# Side-chain chemistry of a minibinder against a DnaD domain protein

A binder at this site had to cover exposed hydrocarbon while also accommodating charged side chains and the polar backbone of a loop. Burying the first is generally favorable, whereas burying polar groups without giving them partners is costly.

The target was a DnaD domain protein from Eubacteriales: MYSKVIEFYLKKINSTASFSEVKLIDSYIDEMEEDLIIEAMNITIKNNKANTRYATRYIKAILDNWLNENITTLKQYRSKGGEQNARDEPTKRSFKKGYGTKI

The starting design was an 85-residue minibinder: SEEEIEEAIRELKKIVREYNVPNDELIDMVINFILELYREYKEGRLSDRAFAKYMSQLNKLMAKLKRKLERLQRREERRRRRRRQ

Here is the predicted structure of the unmutated complex.
């Protein structure tokens, strides 16, 4: 199976990736949705870390943080990220207010 | 099949050397070759050691391409400055 994650990584993030770096990125494909891994790469581009020696560590940090928070799909990420953009919320907003709601 | 890969790398190096004006197309050719090696690796037709070896060679080629692109960009900047005369 051809992986769009590795193609995006090589073309947009790290055109001089080592074997170790490719294997590291590949290891996340079993852990989380490919579209979510690509989102971490988009964040890396937005923060000007693409094509730097920090790119892969930056992506790893994002992905590990999401795994620690049990975020493994793009839908989960956008659900939580959208809530975190509320303008007058303190840290950890949402959870304490019953913003979630329901059921 | 390693013999075929090594021949393909030699041909790719020749293409890169013969073009005086590297561009995105040459960079894409190298990346597409890496993607094909990755596919061969994932399908079990290329060992860890072989993939690491060829990745190292292709990374060096990519670095050469990027240096050639930077050199051409500096020449273009010099041409623009001469116009202000």
């Amino acid at each position: 199976m051809y992986s769009k994650v590795i193609e995006f990584y090589l073309k947009k993030i790290n055109s001089t990736a080592s074997f170790s770096e490719v294997k590291l990125i590949d290891s996340y494909i079993d852990e989380m949705e490919e579209d979510l891994i690509i989102e971490a790469m988009n964040i890396t581009i937005k923060n000007n870390k693409a094509n730097t020696r920090y790119a892969t560590r930056y992506i790893k940090a994002i992905l590990d943080n999401w795994l620690n928070e049990n975020i493994t799909t793009l839908k989960q990420y956008r659900s939580k990220g959208g809530e975190q953009n509320a303008r007058d919320e303190p840290t950890k907003r949402s959870f304490k207010k019953g913003y979630g709601t329901k059921i | 099949s390693e013999e075929e890969i090594e021949e393909a790398i030699r041909e790719l190096k020749k293409i890169v050397r013969e073009y005086n004006v590297p561009n995105d197309e040459l960079i894409d050719m190298v990346i597409n070759f890496i993607l094909e090696l990755y596919r061969e690796y994932k399908e079990g037709r290329l060992s860890d050691r072989a993939f690491a070896k060829y990745m190292s060679q292709l990374n060096k080629l990519m670095a050469k391409l990027k240096r050639k692109l930077e050199r051409l960009q500096r020449r273009e900047e010099r041409r623009r400055r001469r116009r202000r005369q």

All structures and binding effects described here were inferred by computation, and none was measured.

At the start, the binder's second helix lay across target Tyr2, Ile6, Glu7, Leu10, Lys11, Val22 and Asp26. Its third helix met target Phe19, Lys23 and the loop from Ser15 to Ser18. Each variant was made from the best design so far, called the parent, and compared with it. All replacements were in the binder.

## 1. Leu35Phe

Leu35Phe ranked far lower than the starting design, which remained the parent. Leu35, in the second helix, had nestled against target Tyr2, Ile6, Glu7 and Leu10. With phenylalanine there, the complex could not be modelled reliably, so there were no trustworthy new contacts to compare. A rigid ring may simply have been too large for a space that suited leucine.

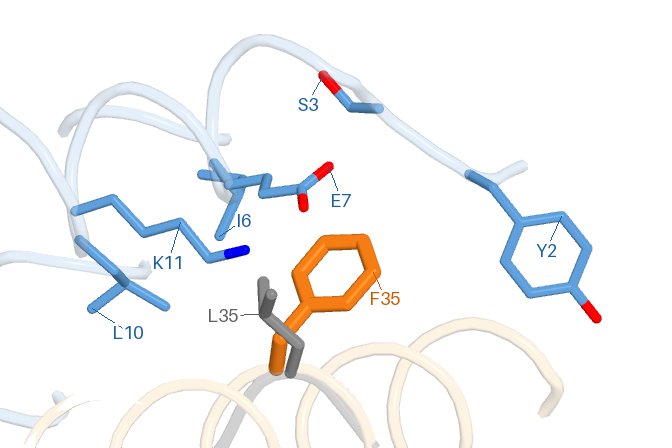
Leu35Phe near target Tyr2, Ile6, Glu7 and Leu10, with the old side chain in gray, the new one in orange and target residues in blue. Dashes in these pictures mark polar contacts in a single prediction; the description keeps to bonds found in a majority of the models.

## 2. Ala63Ile

Ala63Ile improved predicted binding and was carried forward. Alanine at this third-helix position had made no consistent contact, whereas isoleucine reached target Thr16. Threonine carries a methyl group, so added hydrocarbon beside it plausibly helped. The gain came even though binder Tyr41 and Asp48 slipped off target Phe19, and Asn59 no longer rested against Thr16.

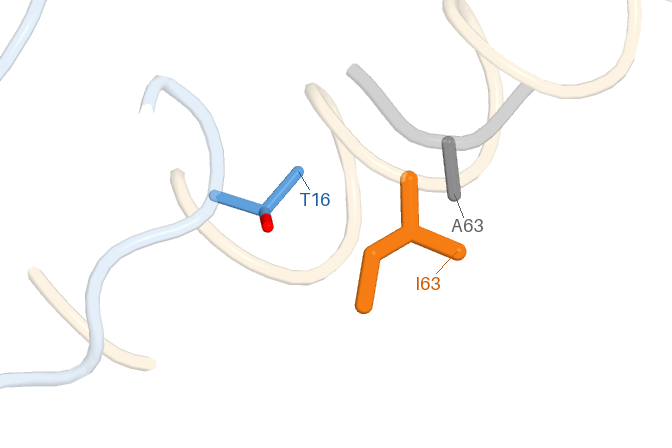
Ala63Ile beside target Thr16.

## 3. Ala52Gly

With Ala52Gly, predicted binding was essentially unchanged, and the parent was kept. The alanine methyl, on the third helix, had touched target Phe19, while glycine only grazed the ring. That small contact apparently contributed little.

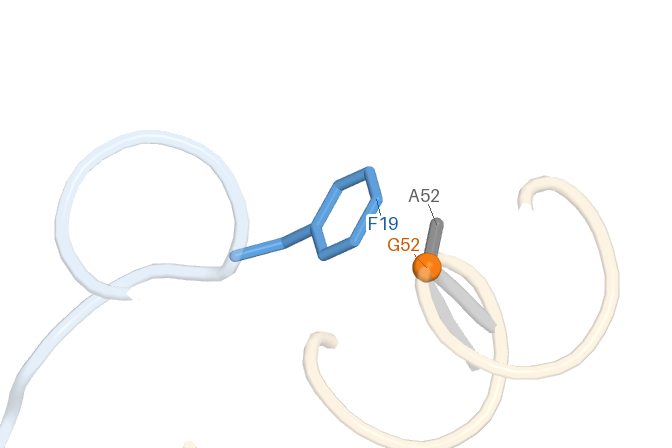
Ala52Gly beside target Phe19.

## 4. Asn59His + Lys66Ser

Predicted affinity decreased with Asn59His + Lys66Ser, so neither was retained. Both positions faced the target loop from the third helix. Histidine preserved the hydrogen bonds from Asn59 to the backbone of target Thr16 and Ala17, and also leaned against Ala17 and Ser18. Serine lost the hydrogen bond from Lys66 to target Ser15 and only brushed Thr16.

Elsewhere, binder Asp48 lost its salt bridge to target Lys23, and Met62 left Thr16. Shortening residue 66 was a plausible cause, but neither replacement was tested alone.

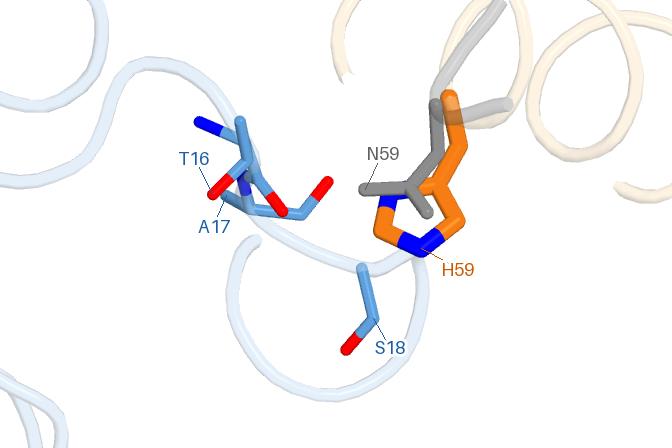
Asn59His with target Thr16, Ala17 and Ser18.

## 5. Tyr38Ile + Met62Thr

The modelled interaction got weaker with Tyr38Ile + Met62Thr, and the pair was dropped. Tyr38, in the second helix, had done two jobs, lying against target Ile6 and Val22 while hydrogen bonding to Asp26. Isoleucine has no polar tip, and it only skimmed Ile6, Leu10 and Val22. On the third helix, threonine likewise made only faint contact with Ser15 and Thr16, where Met62 had rested on Thr16.

Binder Ile31 and Asn32 gained contacts, but others were lost, including the bridge from Asp48 to target Lys23. Either shortened side chain could have been responsible.

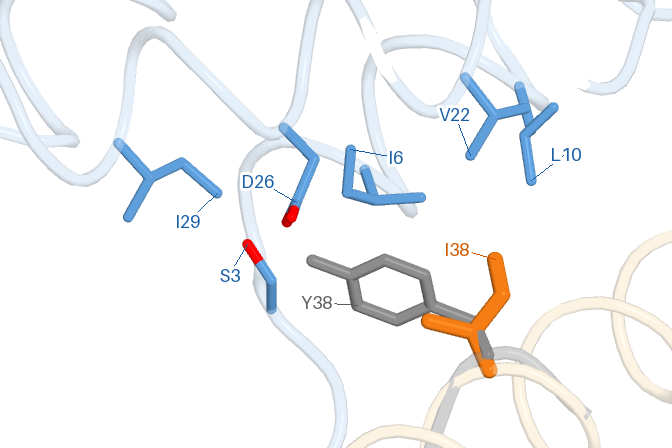
Tyr38Ile among target Ile6, Leu10, Val22 and Asp26.

## 6. Tyr38Arg + Ile63Val

Tyr38Arg + Ile63Val ranked level with the parent and was not adopted. Arginine gave up target Val22 but still touched Ile6, formed a salt bridge with Asp26 and hydrogen bonded to the backbone of Met1. Binder Glu43 also bonded to that backbone, while Lys42 lost its own bridge to Asp26. Valine at 63 still reached target Thr16.

Arginine's long stem and polar tip may have covered both of tyrosine's jobs, although its salt bridge seemed to replace an existing one.

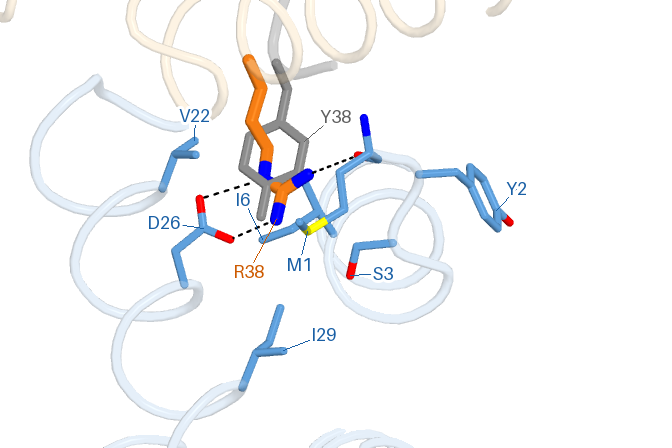
Tyr38Arg near target Met1, Ile6, Val22 and Asp26.

## 7. Phe51Trp + Met55Trp

Phe51Trp + Met55Trp reduced predicted binding and was set aside. Both original third-helix residues had lain against target Phe19. Trp51 extended to Val22 and Lys23, while Trp55 spread to Leu10, Ser18 and Val22 and hydrogen bonded to the backbone of Ala17.

Binder Asn32 gained a hydrogen bond to target Lys11, but Ile34 left Leu10 and the bridge from Asp48 to Lys23 broke. Together, the bulky rings may have disturbed the seating of the helices despite touching more of the target.

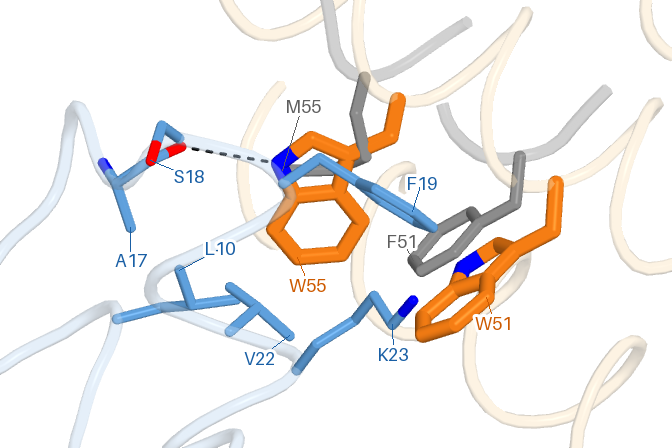
Phe51Trp + Met55Trp with target Leu10, Ala17, Ser18, Phe19, Val22 and Lys23.

## 8. Glu43Asp

Glu43Asp made no appreciable difference to predicted affinity, and the parent stood. Neither acid at this second-helix position engaged the target consistently, which fitted the neutral result. Binder Glu36 picked up a contact with target Tyr2, without evident benefit.

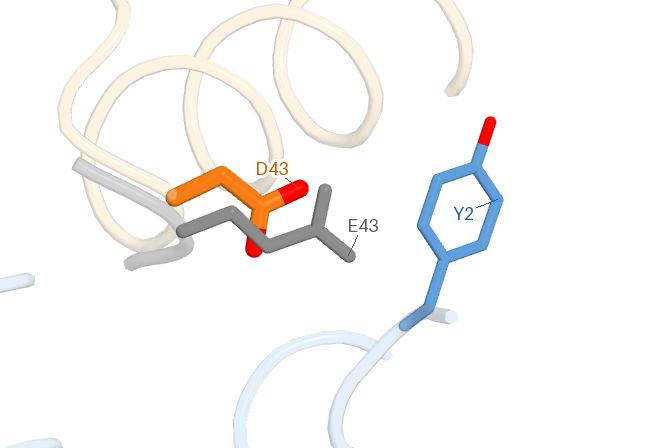
Glu43Asp shown with target Tyr2.

## 9. Ile31Arg + Arg39Asp

Ile31Arg + Arg39Asp ranked lower and was not carried forward. In the second helix, Arg31 touched target Leu10 and Lys11 just as isoleucine had, and Asp39 sat against Tyr2, which arginine had only grazed. Binder Asp48 and Asn59 even regained contacts with Phe19 and Thr16, respectively.

These contacts did not explain the decline. Charge may have mattered, since Arg31 lay beside a target lysine and Asp39 faced a helix bearing Glu7.

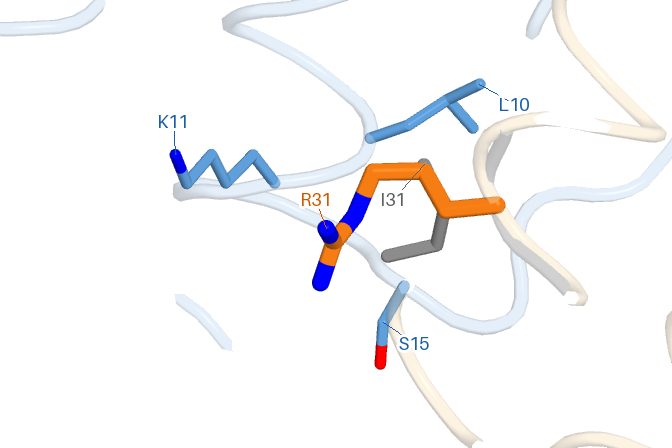
Ile31Arg near target Leu10, Lys11 and Ser15.

## 10. Asn59Arg

Predicted affinity increased with Asn59Arg, which joined Ile63 in the new parent. Asparagine had hydrogen bonded to the backbone of target Thr16 and Ala17. Arginine kept only the bond to Thr16, but also lay along Thr16 and Ser18, and binder Asp48 returned to target Phe19. A long, flexible donor probably suited this loop because it could cover surface while still satisfying the backbone.

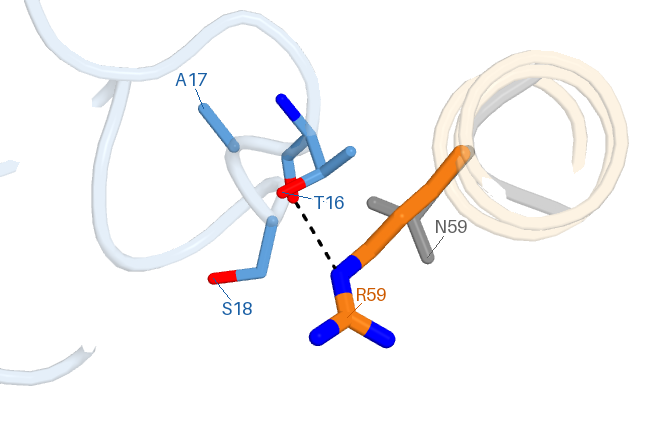
Asn59Arg against target Thr16, Ala17 and Ser18.

## 11. Tyr41Ile

Tyr41Ile weakened the modelled interaction, so tyrosine stayed. Tyr41, in the second helix, had only brushed target Phe19 and Lys23, and isoleucine made no lasting contact. Binder Met55 gained Ala17 and Ser18, but Lys42 no longer lay snugly against Asp26. The ring may have supported this edge of the interface more than its light contacts implied.

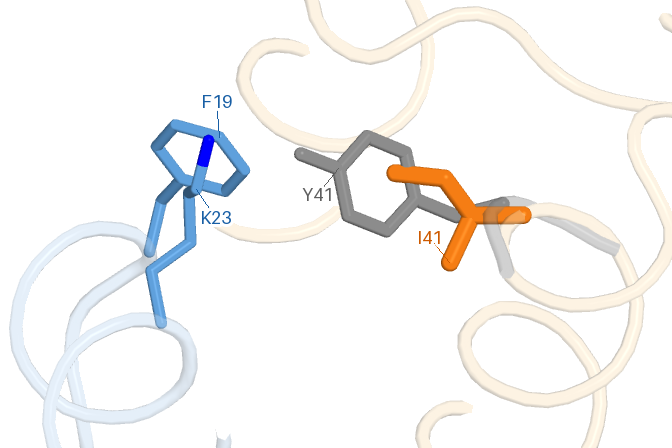
Tyr41Ile with target Phe19 and Lys23.

## 12. Tyr41Trp + Asp48Glu

Tyr41Trp + Asp48Glu ranked higher, and both replacements entered the parent. Tryptophan settled against target Asp26, in place of tyrosine's glancing contacts with Phe19 and Lys23. On the third helix, glutamate did what aspartate had done, touching Phe19 and forming a salt bridge with Lys23. Binder Arg59 also gained contact with target Ala17.

The broader ring's reach offered one explanation, but this variant alone could not separate the two replacements.

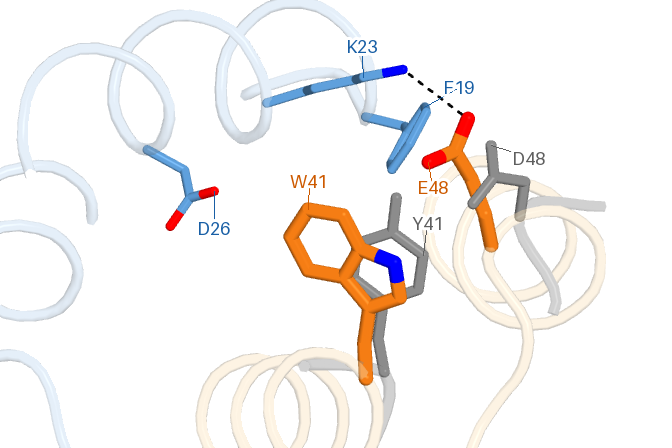
Tyr41Trp + Asp48Glu near target Phe19, Lys23 and Asp26.

## 13. Lys42Arg

After Lys42Arg, predicted binding stayed about the same, and lysine was retained. Both second-helix side chains lay against target Asp26 and formed a salt bridge with it. Arginine also bridged to Asp30, but exposed ion pairs compete with water, which may explain why this brought no clear gain.

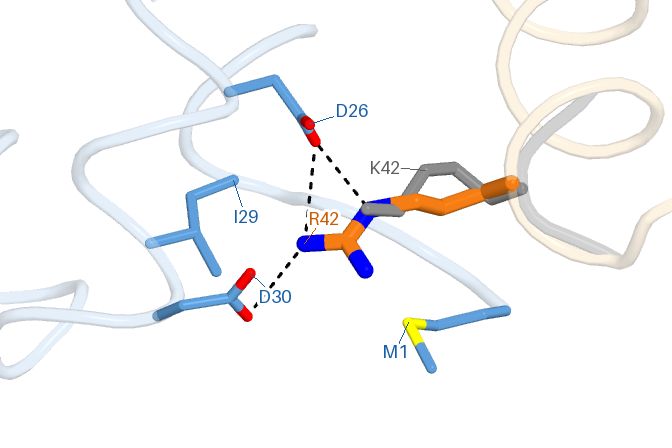
Lys42Arg near target Asp26 and Asp30.

## 14. Met55Tyr

Met55Tyr left the modelled interaction about as strong as before and was not kept. Methionine had touched target Phe19. Tyrosine added Ala17, Ser18 and Val22, and both it and binder Arg59 made new hydrogen bonds to the Ala17 backbone. However, binder Leu35 lost target Leu10, and Tyr38 lost Val22. Gains on the third helix were apparently offset by losses on the second.

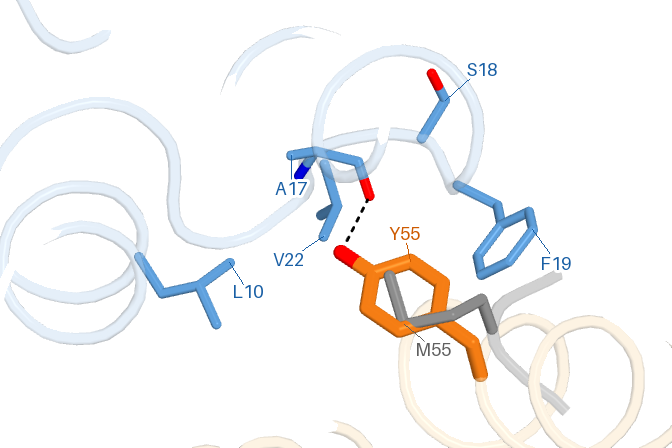
Met55Tyr among target Leu10, Ala17, Ser18, Phe19 and Val22.

## 15. Glu43Arg + Ala52Asn

Predicted affinity held steady with Glu43Arg + Ala52Asn, leaving the parent in place. Residue 43 only grazed target Met1 with either charge, and asparagine touched Phe19 as alanine had. Along with the earlier aspartate and glycine variants, this suggested that both positions were tolerant.

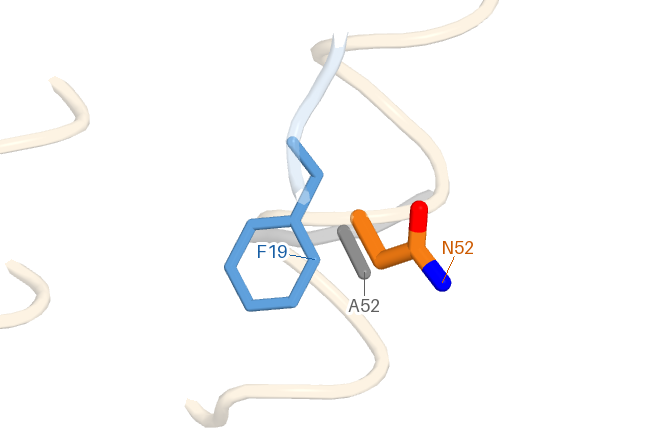
Ala52Asn beside target Phe19.

## 16. Glu48Asp

Restoring aspartate with Glu48Asp left predicted binding unchanged, and the parent kept glutamate. Either acid touched target Phe19 and bridged to Lys23. Binder Trp41 gained contact with Lys23, while Arg59 lost Ala17. Since this undid half of variant 12 at no clear cost, Trp41 had probably supplied most of that gain.

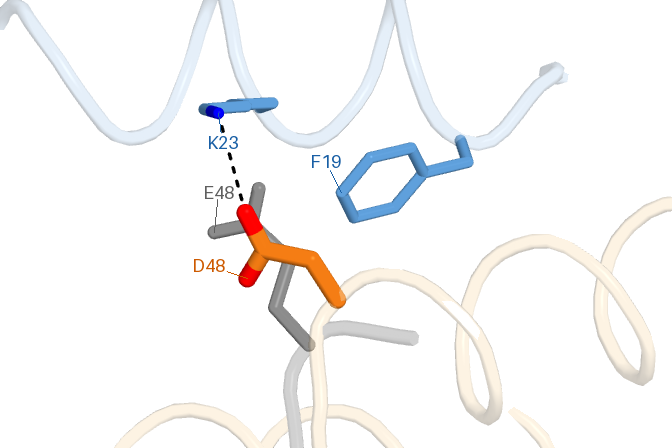
Glu48Asp with target Phe19 and Lys23.

## The final design

The best design overall was variant 12: SEEEIEEAIRELKKIVREYNVPNDELIDMVINFILELYREWKEGRLSERAFAKYMSQLRKLMIKLKRKLERLQRREERRRRRRRQ

It carried Tyr41Trp + Asp48Glu + Asn59Arg + Ala63Ile, ranked far higher than the starting design and had a confidently predicted interface.

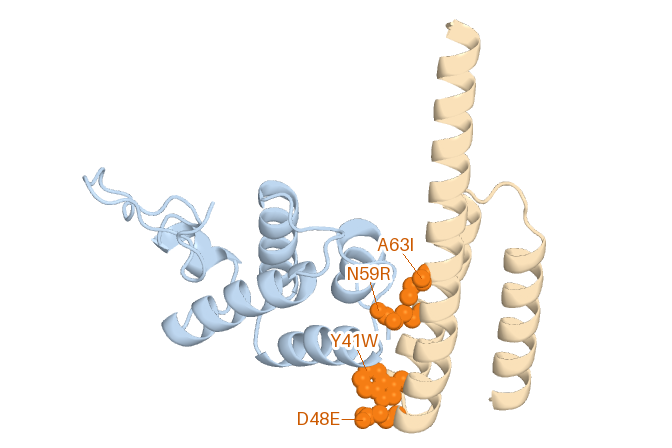
The final complex, with the target in pale blue, the binder in pale orange and side chains that differ from the start as orange spheres.

## What the predictions favored

Over target Ile6 and Leu10, the predictions favored aliphatic binder residues: Ile31, Ile34 and especially Leu35. Position 38 appeared to need a long side chain with a polar tip for target Asp26, with a large aromatic at 41 and a positive charge at 42 alongside. Around target Phe19, binder Phe51 and Met55 supplied hydrophobic cover, and either acid at 48 paired with Lys23.

Along the target loop, arginine at binder position 59 and isoleucine at 63 each improved predicted binding, while Met62 and Lys66 completed the contacts with Ser15 and Thr16. Binder positions 43 and 52 accepted the replacements tried.

The predictions argued most strongly against phenylalanine at 35, and also against isoleucine at 41. Other changes were unfavorable as pairs, with individual blame unresolved: tryptophans at 51 and 55, shorter residues at 38 and 62, His59 with Ser66, and Arg31 with Asp39. Extra contacts were no guarantee of stronger predicted binding, particularly when they displaced existing ones.